# Mutating a minibinder against FlgE

The target is flagellar biosynthesis protein FlgE from a Gammaproteobacteria bacterium.

Target sequence, possibly one domain of the protein: MSEISAMNSALSGIRKGYSGMRKNAQDLASMNVKDSGSSTEDMARSIVELKANVLQVKASARVMKAIDETVGSLFDEKT

Starting binder sequence: MSKREKYVKKMLKALEGFEEDLEKLVEVIKSAIENSEPKYPDELRKMFDILDELEELKKDYDELIEKLKKKLKKLKKKKKK

Every structure and binding outcome here is a computed prediction, not a measurement.

## L57D

L57, on the binder's second helix, rests against target V57 and K58. What happens when it becomes aspartate?

Predicted binding is reduced, so the starting design remains the current lead. The mutant cannot be placed reliably on the target, but burying a charge beside V57 probably costs more than any attraction to K58 repays.

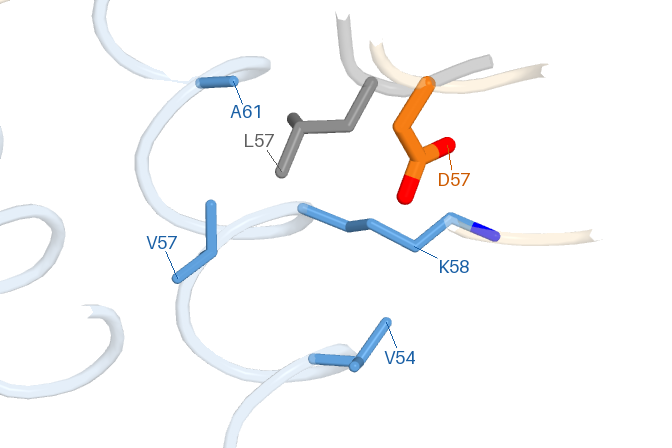
L57D with target V54, V57, K58 and A61; close-ups show the old side chain in gray, the new one in orange and target residues in blue. Each close-up shows one of several predicted models, with close polar atoms joined by dashes; the text counts only contacts that most of the models share.

## E53S + K67N

On the binder's second helix, E53 forms a salt bridge with target K58, and K67 with target D68. How do shorter, neutral side chains compare?

Predicted binding is essentially unchanged, and neither mutation is kept. S53 only grazes target V54 and K58, and N67 hardly reaches D68. These bridges may contribute little, as is common when water competes for the charges.

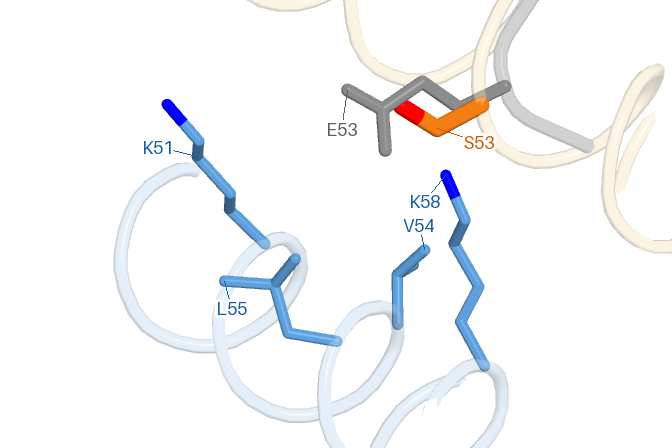
E53S with target K51, V54, L55 and K58.

## Y40F + E43D

Y40, in the binder's loop, touches target T40 and M43, while E43 on the second helix meets target M43 and I47. What comes of removing the hydroxyl and shortening the acid?

The pair is predicted to be tolerated, and the current lead stays. The mutant's position on the target is uncertain, however, so no contacts can explain this tentative result.

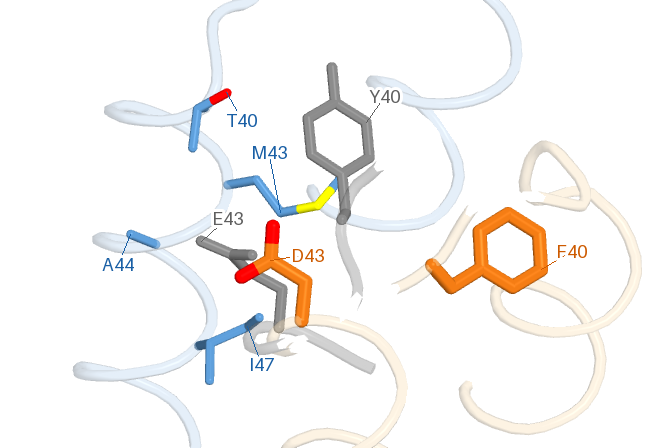
Y40F and E43D with target T40, M43, A44 and I47.

## E63D + L75A

Along the binder's second helix, E63 pairs with target K65 and L75 leans on target F75. How does the design respond when both shrink?

Predicted binding is about the same, and the mutations are set aside. Again the modelled complex is unreliable, leaving it unclear whether either contact survives.

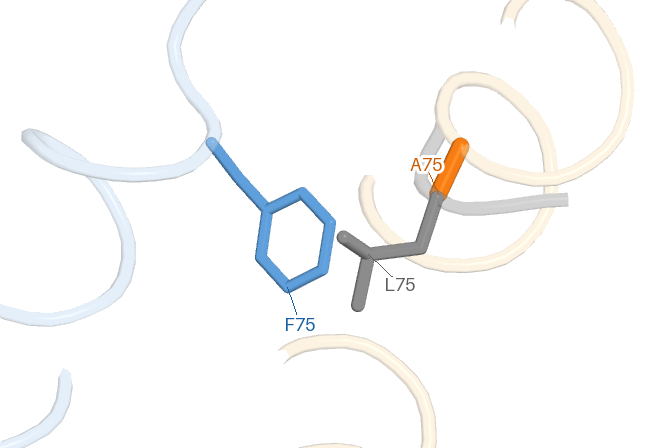
L75A with target F75.

## Y7W + N35S

Y7, on the binder's first helix, lies against target I4, M7 and N8, with hydrogen bonds to I4 and N8. At that helix's far end, N35 touches target N32. What do tryptophan and serine do here?

The predicted effect is neutral, so the current lead stands. W7 still meets target I4 and M7 but loses the hydrogen bonds, and S35 scarcely reaches N32. Nonpolar contact may matter more than hydrogen bonding at position 7.

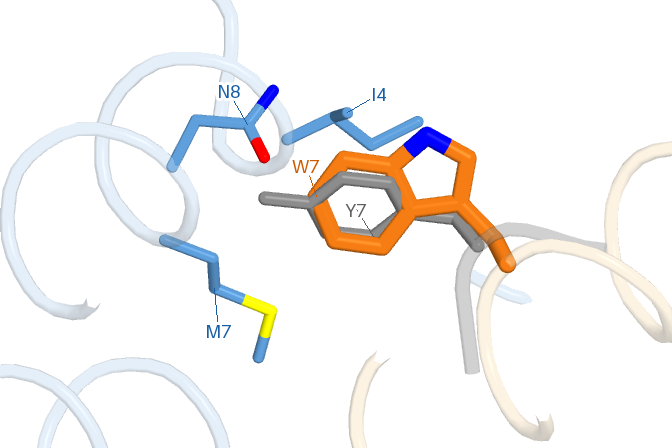
Y7W with target I4, M7 and N8.

## L15V

L15, on the binder's first helix, sits against target M64. What if it becomes the smaller valine?

Predicted binding is improved, and this mutant becomes the current lead. V15 only brushes target M64. Elsewhere, binder R4 gains a hydrogen bond to the backbone of target F75 and binder E53 a salt bridge to target K51, while binder Y61 loses target I14. Less bulk may let the helices settle differently, though the local contact alone does not explain the gain.

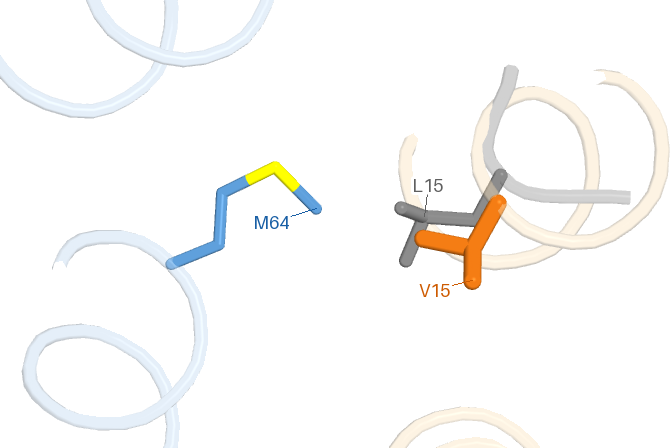
L15V with target M64.

## D21S

Midway along the binder's first helix, D21 touches target Y18. How does an uncharged serine fare there?

The predicted effect is negative, and aspartate stays. S21 still meets target Y18, but distant contacts disappear, including the bridge from binder E63 to target K65. An acid may suit this spot because target R22 is nearby.

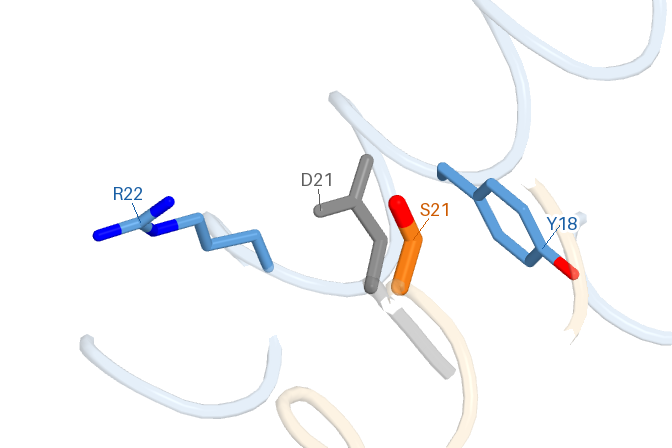
D21S with target Y18 and R22.

## E43D + E63D

On the binder's second helix, E43 lies along target M43 and I47, and E63 bridges to target K65. What follows if both are shortened but keep their charge?

Predicted binding is effectively unchanged, and neither mutation is adopted. D43 retains its partners, whereas D63 nearly loses touch with K65. That bridge seems dispensable, perhaps because binder D60 can also pair with the lysine.

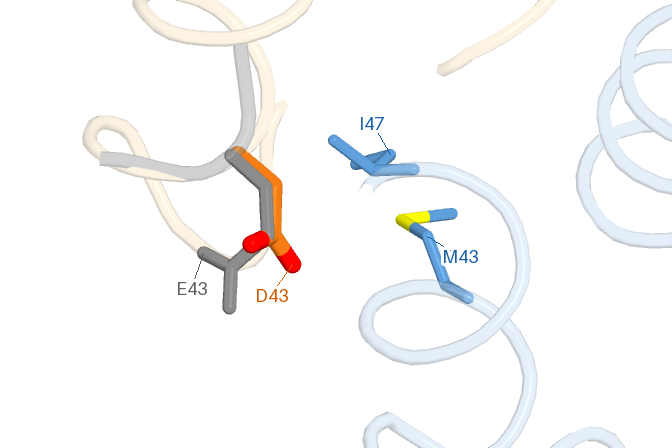
E43D with target M43 and I47.

## D21E + K67R

In the current lead, D21 on the first helix contacts target Y18, and K67 on the second now pairs with target E69. What is the effect of longer side chains with the same charges?

The pair is predicted to be advantageous and joins the current lead. E21 keeps target Y18 and adds a salt bridge to R22, while R67 bridges to both target D68 and E69. Better reach toward opposite charges is a plausible reason, but neither mutation can be credited alone.

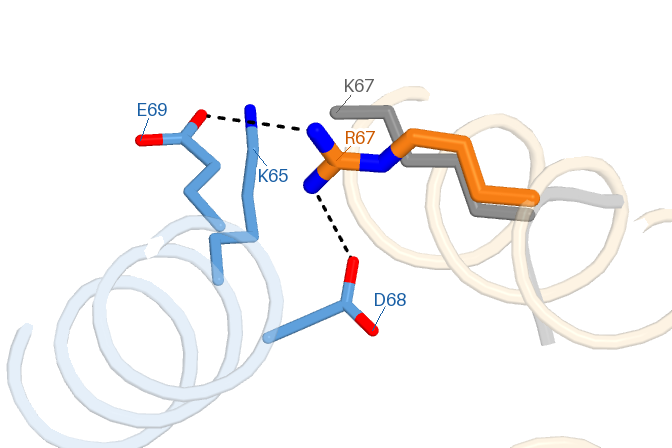
K67R with target K65, D68 and E69.

## A32L

Late in the binder's first helix, A32 faces and touches target L28 and A29. How does leucine compare?

Predicted binding is reduced, so alanine remains. L32 keeps the same partners, but binder L25, V28 and I29 lose contact with target R22, A25 and L50, respectively. The larger side chain probably wedges the helices apart.

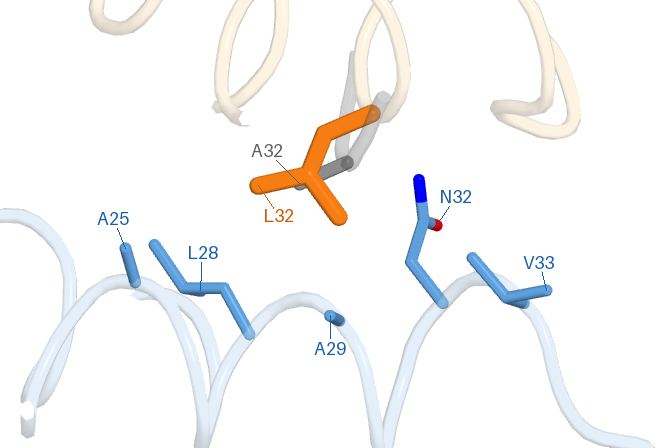
A32L with target A25, L28, A29, N32 and V33.

## L22F

L22, on the binder's first helix, makes only glancing contact with target Y18 and M21. What does an aromatic ring do in its place?

The mutation is predicted to be damaging and is dropped. F22 finds no consistent target partner, and neighbouring binder F18 and L25 lose some of their contacts. The ring may disturb the packing around it.

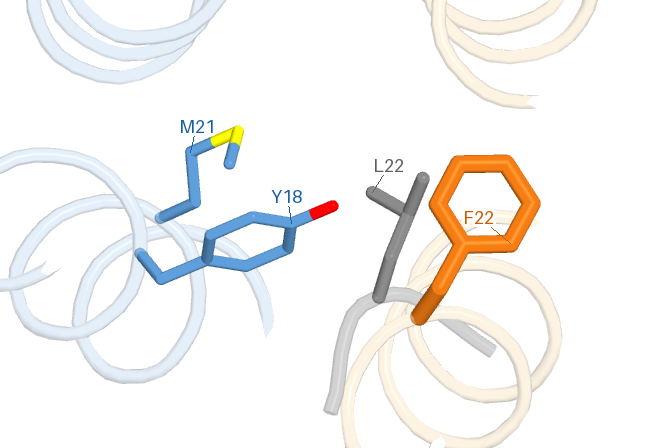
L22F with target Y18 and M21.

## L57K

Binder L57 still lies against target V57 and K58 from the second helix. What about lysine, with its long hydrocarbon stem and positive tip?

The predicted effect is strongly negative, and leucine stays. No dependable bound arrangement emerges. Repulsion from target K58 could contribute, but since aspartate is also unfavorable, the simpler inference is that this site needs a nonpolar side chain.

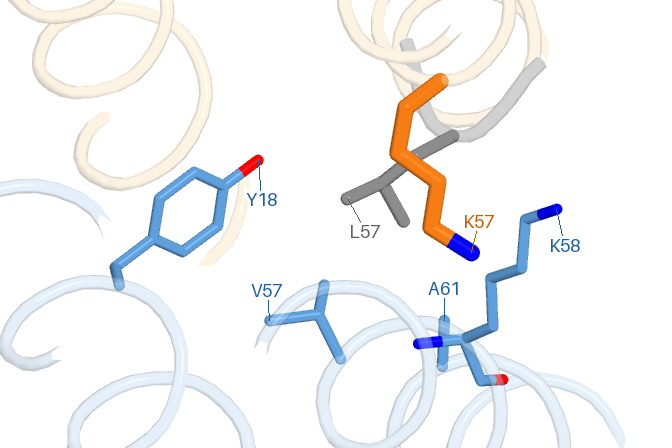
L57K with target Y18, V57, K58 and A61.

## V28L + Y40F

V28, on the binder's first helix, meets target A25, and Y40 in the loop meets target T40 and M43. Where do leucine and phenylalanine leave the design?

Together they are predicted to be tolerated, without displacing the current lead. L28 reaches target Q26 as well as A25, while F40 keeps M43 but not T40. Position 28 appears to have spare room, and the hydroxyl at position 40 seems inessential.

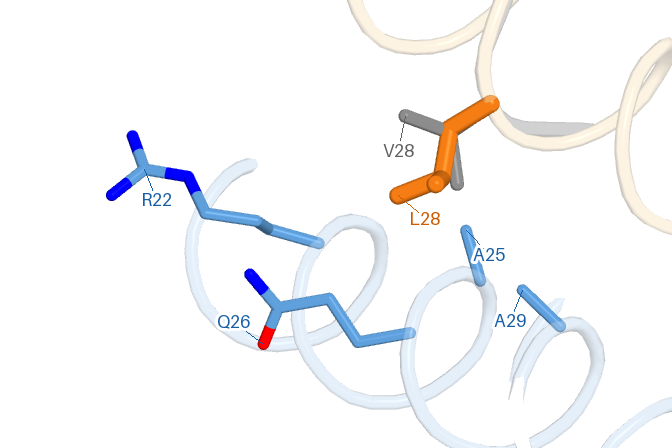
V28L with target R22, A25, Q26 and A29.

## R4E

Near the start of the binder's first helix, R4 rests on target F75. What does reversing its charge do?

The predicted effect is positive, and E4 is carried forward. It still rests on F75 and gains no salt bridge, so the contacts offer no clear explanation. One possibility is that glutamate better suits the beginning of a helix, especially in a lysine-rich binder.

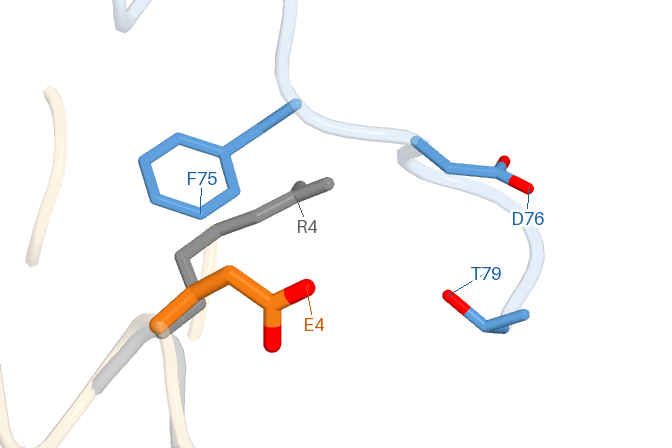
R4E with target F75, D76 and T79.

## S36L + L68F

S36, ending the binder's first helix, lightly touches target N32, and L68 on the second just reaches target D68. What happens with larger hydrophobic residues at both sites?

Predicted binding is improved, making this mutant the current lead. L36 settles against target M43 and F68 against target M64, while binder N35 gains a hydrogen bond to the backbone of target A29. Covering the methionines probably extends the nonpolar interface, although each mutation's share is unknown.

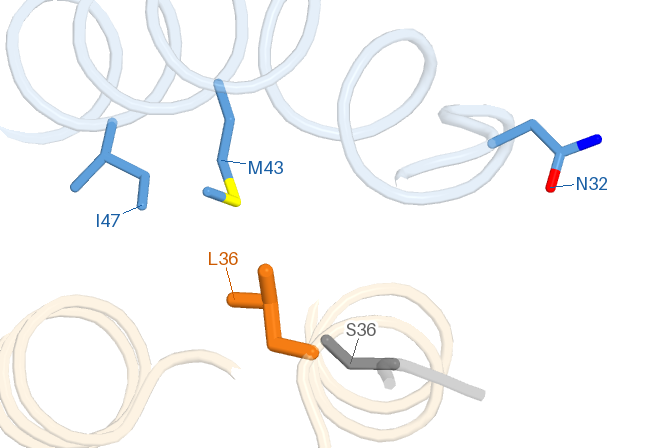
S36L with target N32, M43 and I47.

## F18G + E53L

F18, on the binder's first helix, sits among target L11, I14, R15 and Y18, while E53 on the second pairs with target K58. How do glycine and leucine change the picture?

Predicted binding is greatly reduced, and the current lead is retained. G18 keeps only a backbone hydrogen bond to target Y18, and L53 trades the salt bridge for contact with target K51 and L55. Losing the ring to helix-weakening glycine is the likelier cause, since E53S is tolerated in an earlier pair, but neither mutation is tested alone.

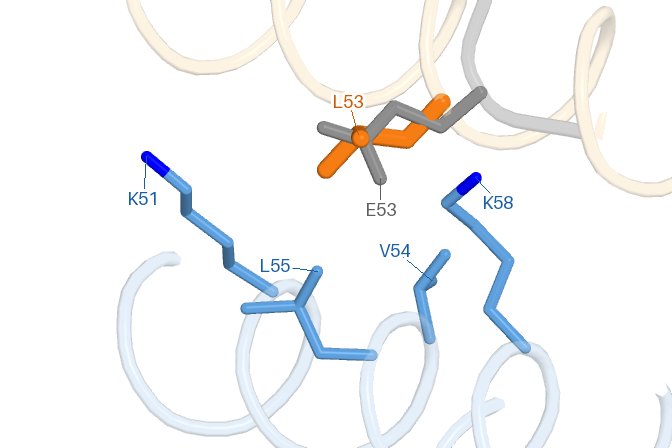
E53L with target K51, V54, L55 and K58.

## The resulting design

The best design combines R4E + L15V + D21E + S36L + K67R + L68F. Its predicted binding is much improved over the start, and its interface is modelled with confidence.

Final binder sequence: MSKEEKYVKKMLKAVEGFEEELEKLVEVIKSAIENLEPKYPDELRKMFDILDELEELKKDYDELIERFKKKLKKLKKKKKK

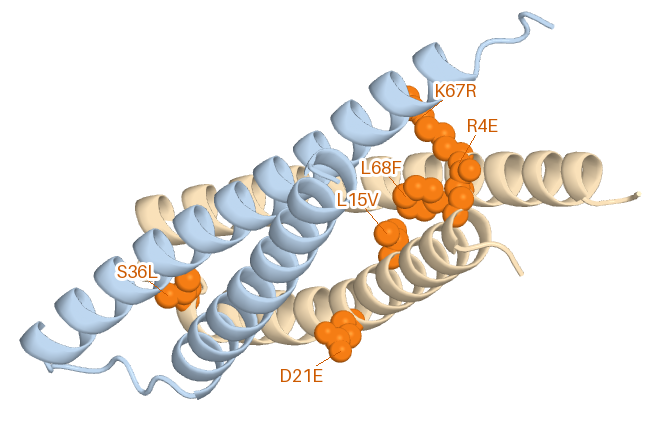
The whole final complex, with the target in pale blue, the binder in pale orange and side chains that differ from the start as orange spheres.

## What FlgE wants from a binder

The predictions favor a long nonpolar face spread over two helices. The clearest requirement is at binder position 57, where leucine covers target V57 and K58. Binder L25, M47, I50 and L54 also line this face, though they are untested, and F18 probably anchors it around target L11 and I14. Large hydrophobic residues at binder positions 36 and 68, reaching target M43 and M64, are favored as a pair.

Around that face, the predictions favor long, complementary charges, with binder E21 toward target R22 together with binder R67 toward target D68 and E69. The salt bridges from binder E53 and E63 appear less important. Valine at binder position 15 and glutamate at position 4 are also preferred, for less evident reasons.

The binder changes to avoid, by these predictions, are a charge of either sign at 57, extra bulk at 22 or 32, serine in place of the acid at 21, and probably loss of the aromatic ring at 18.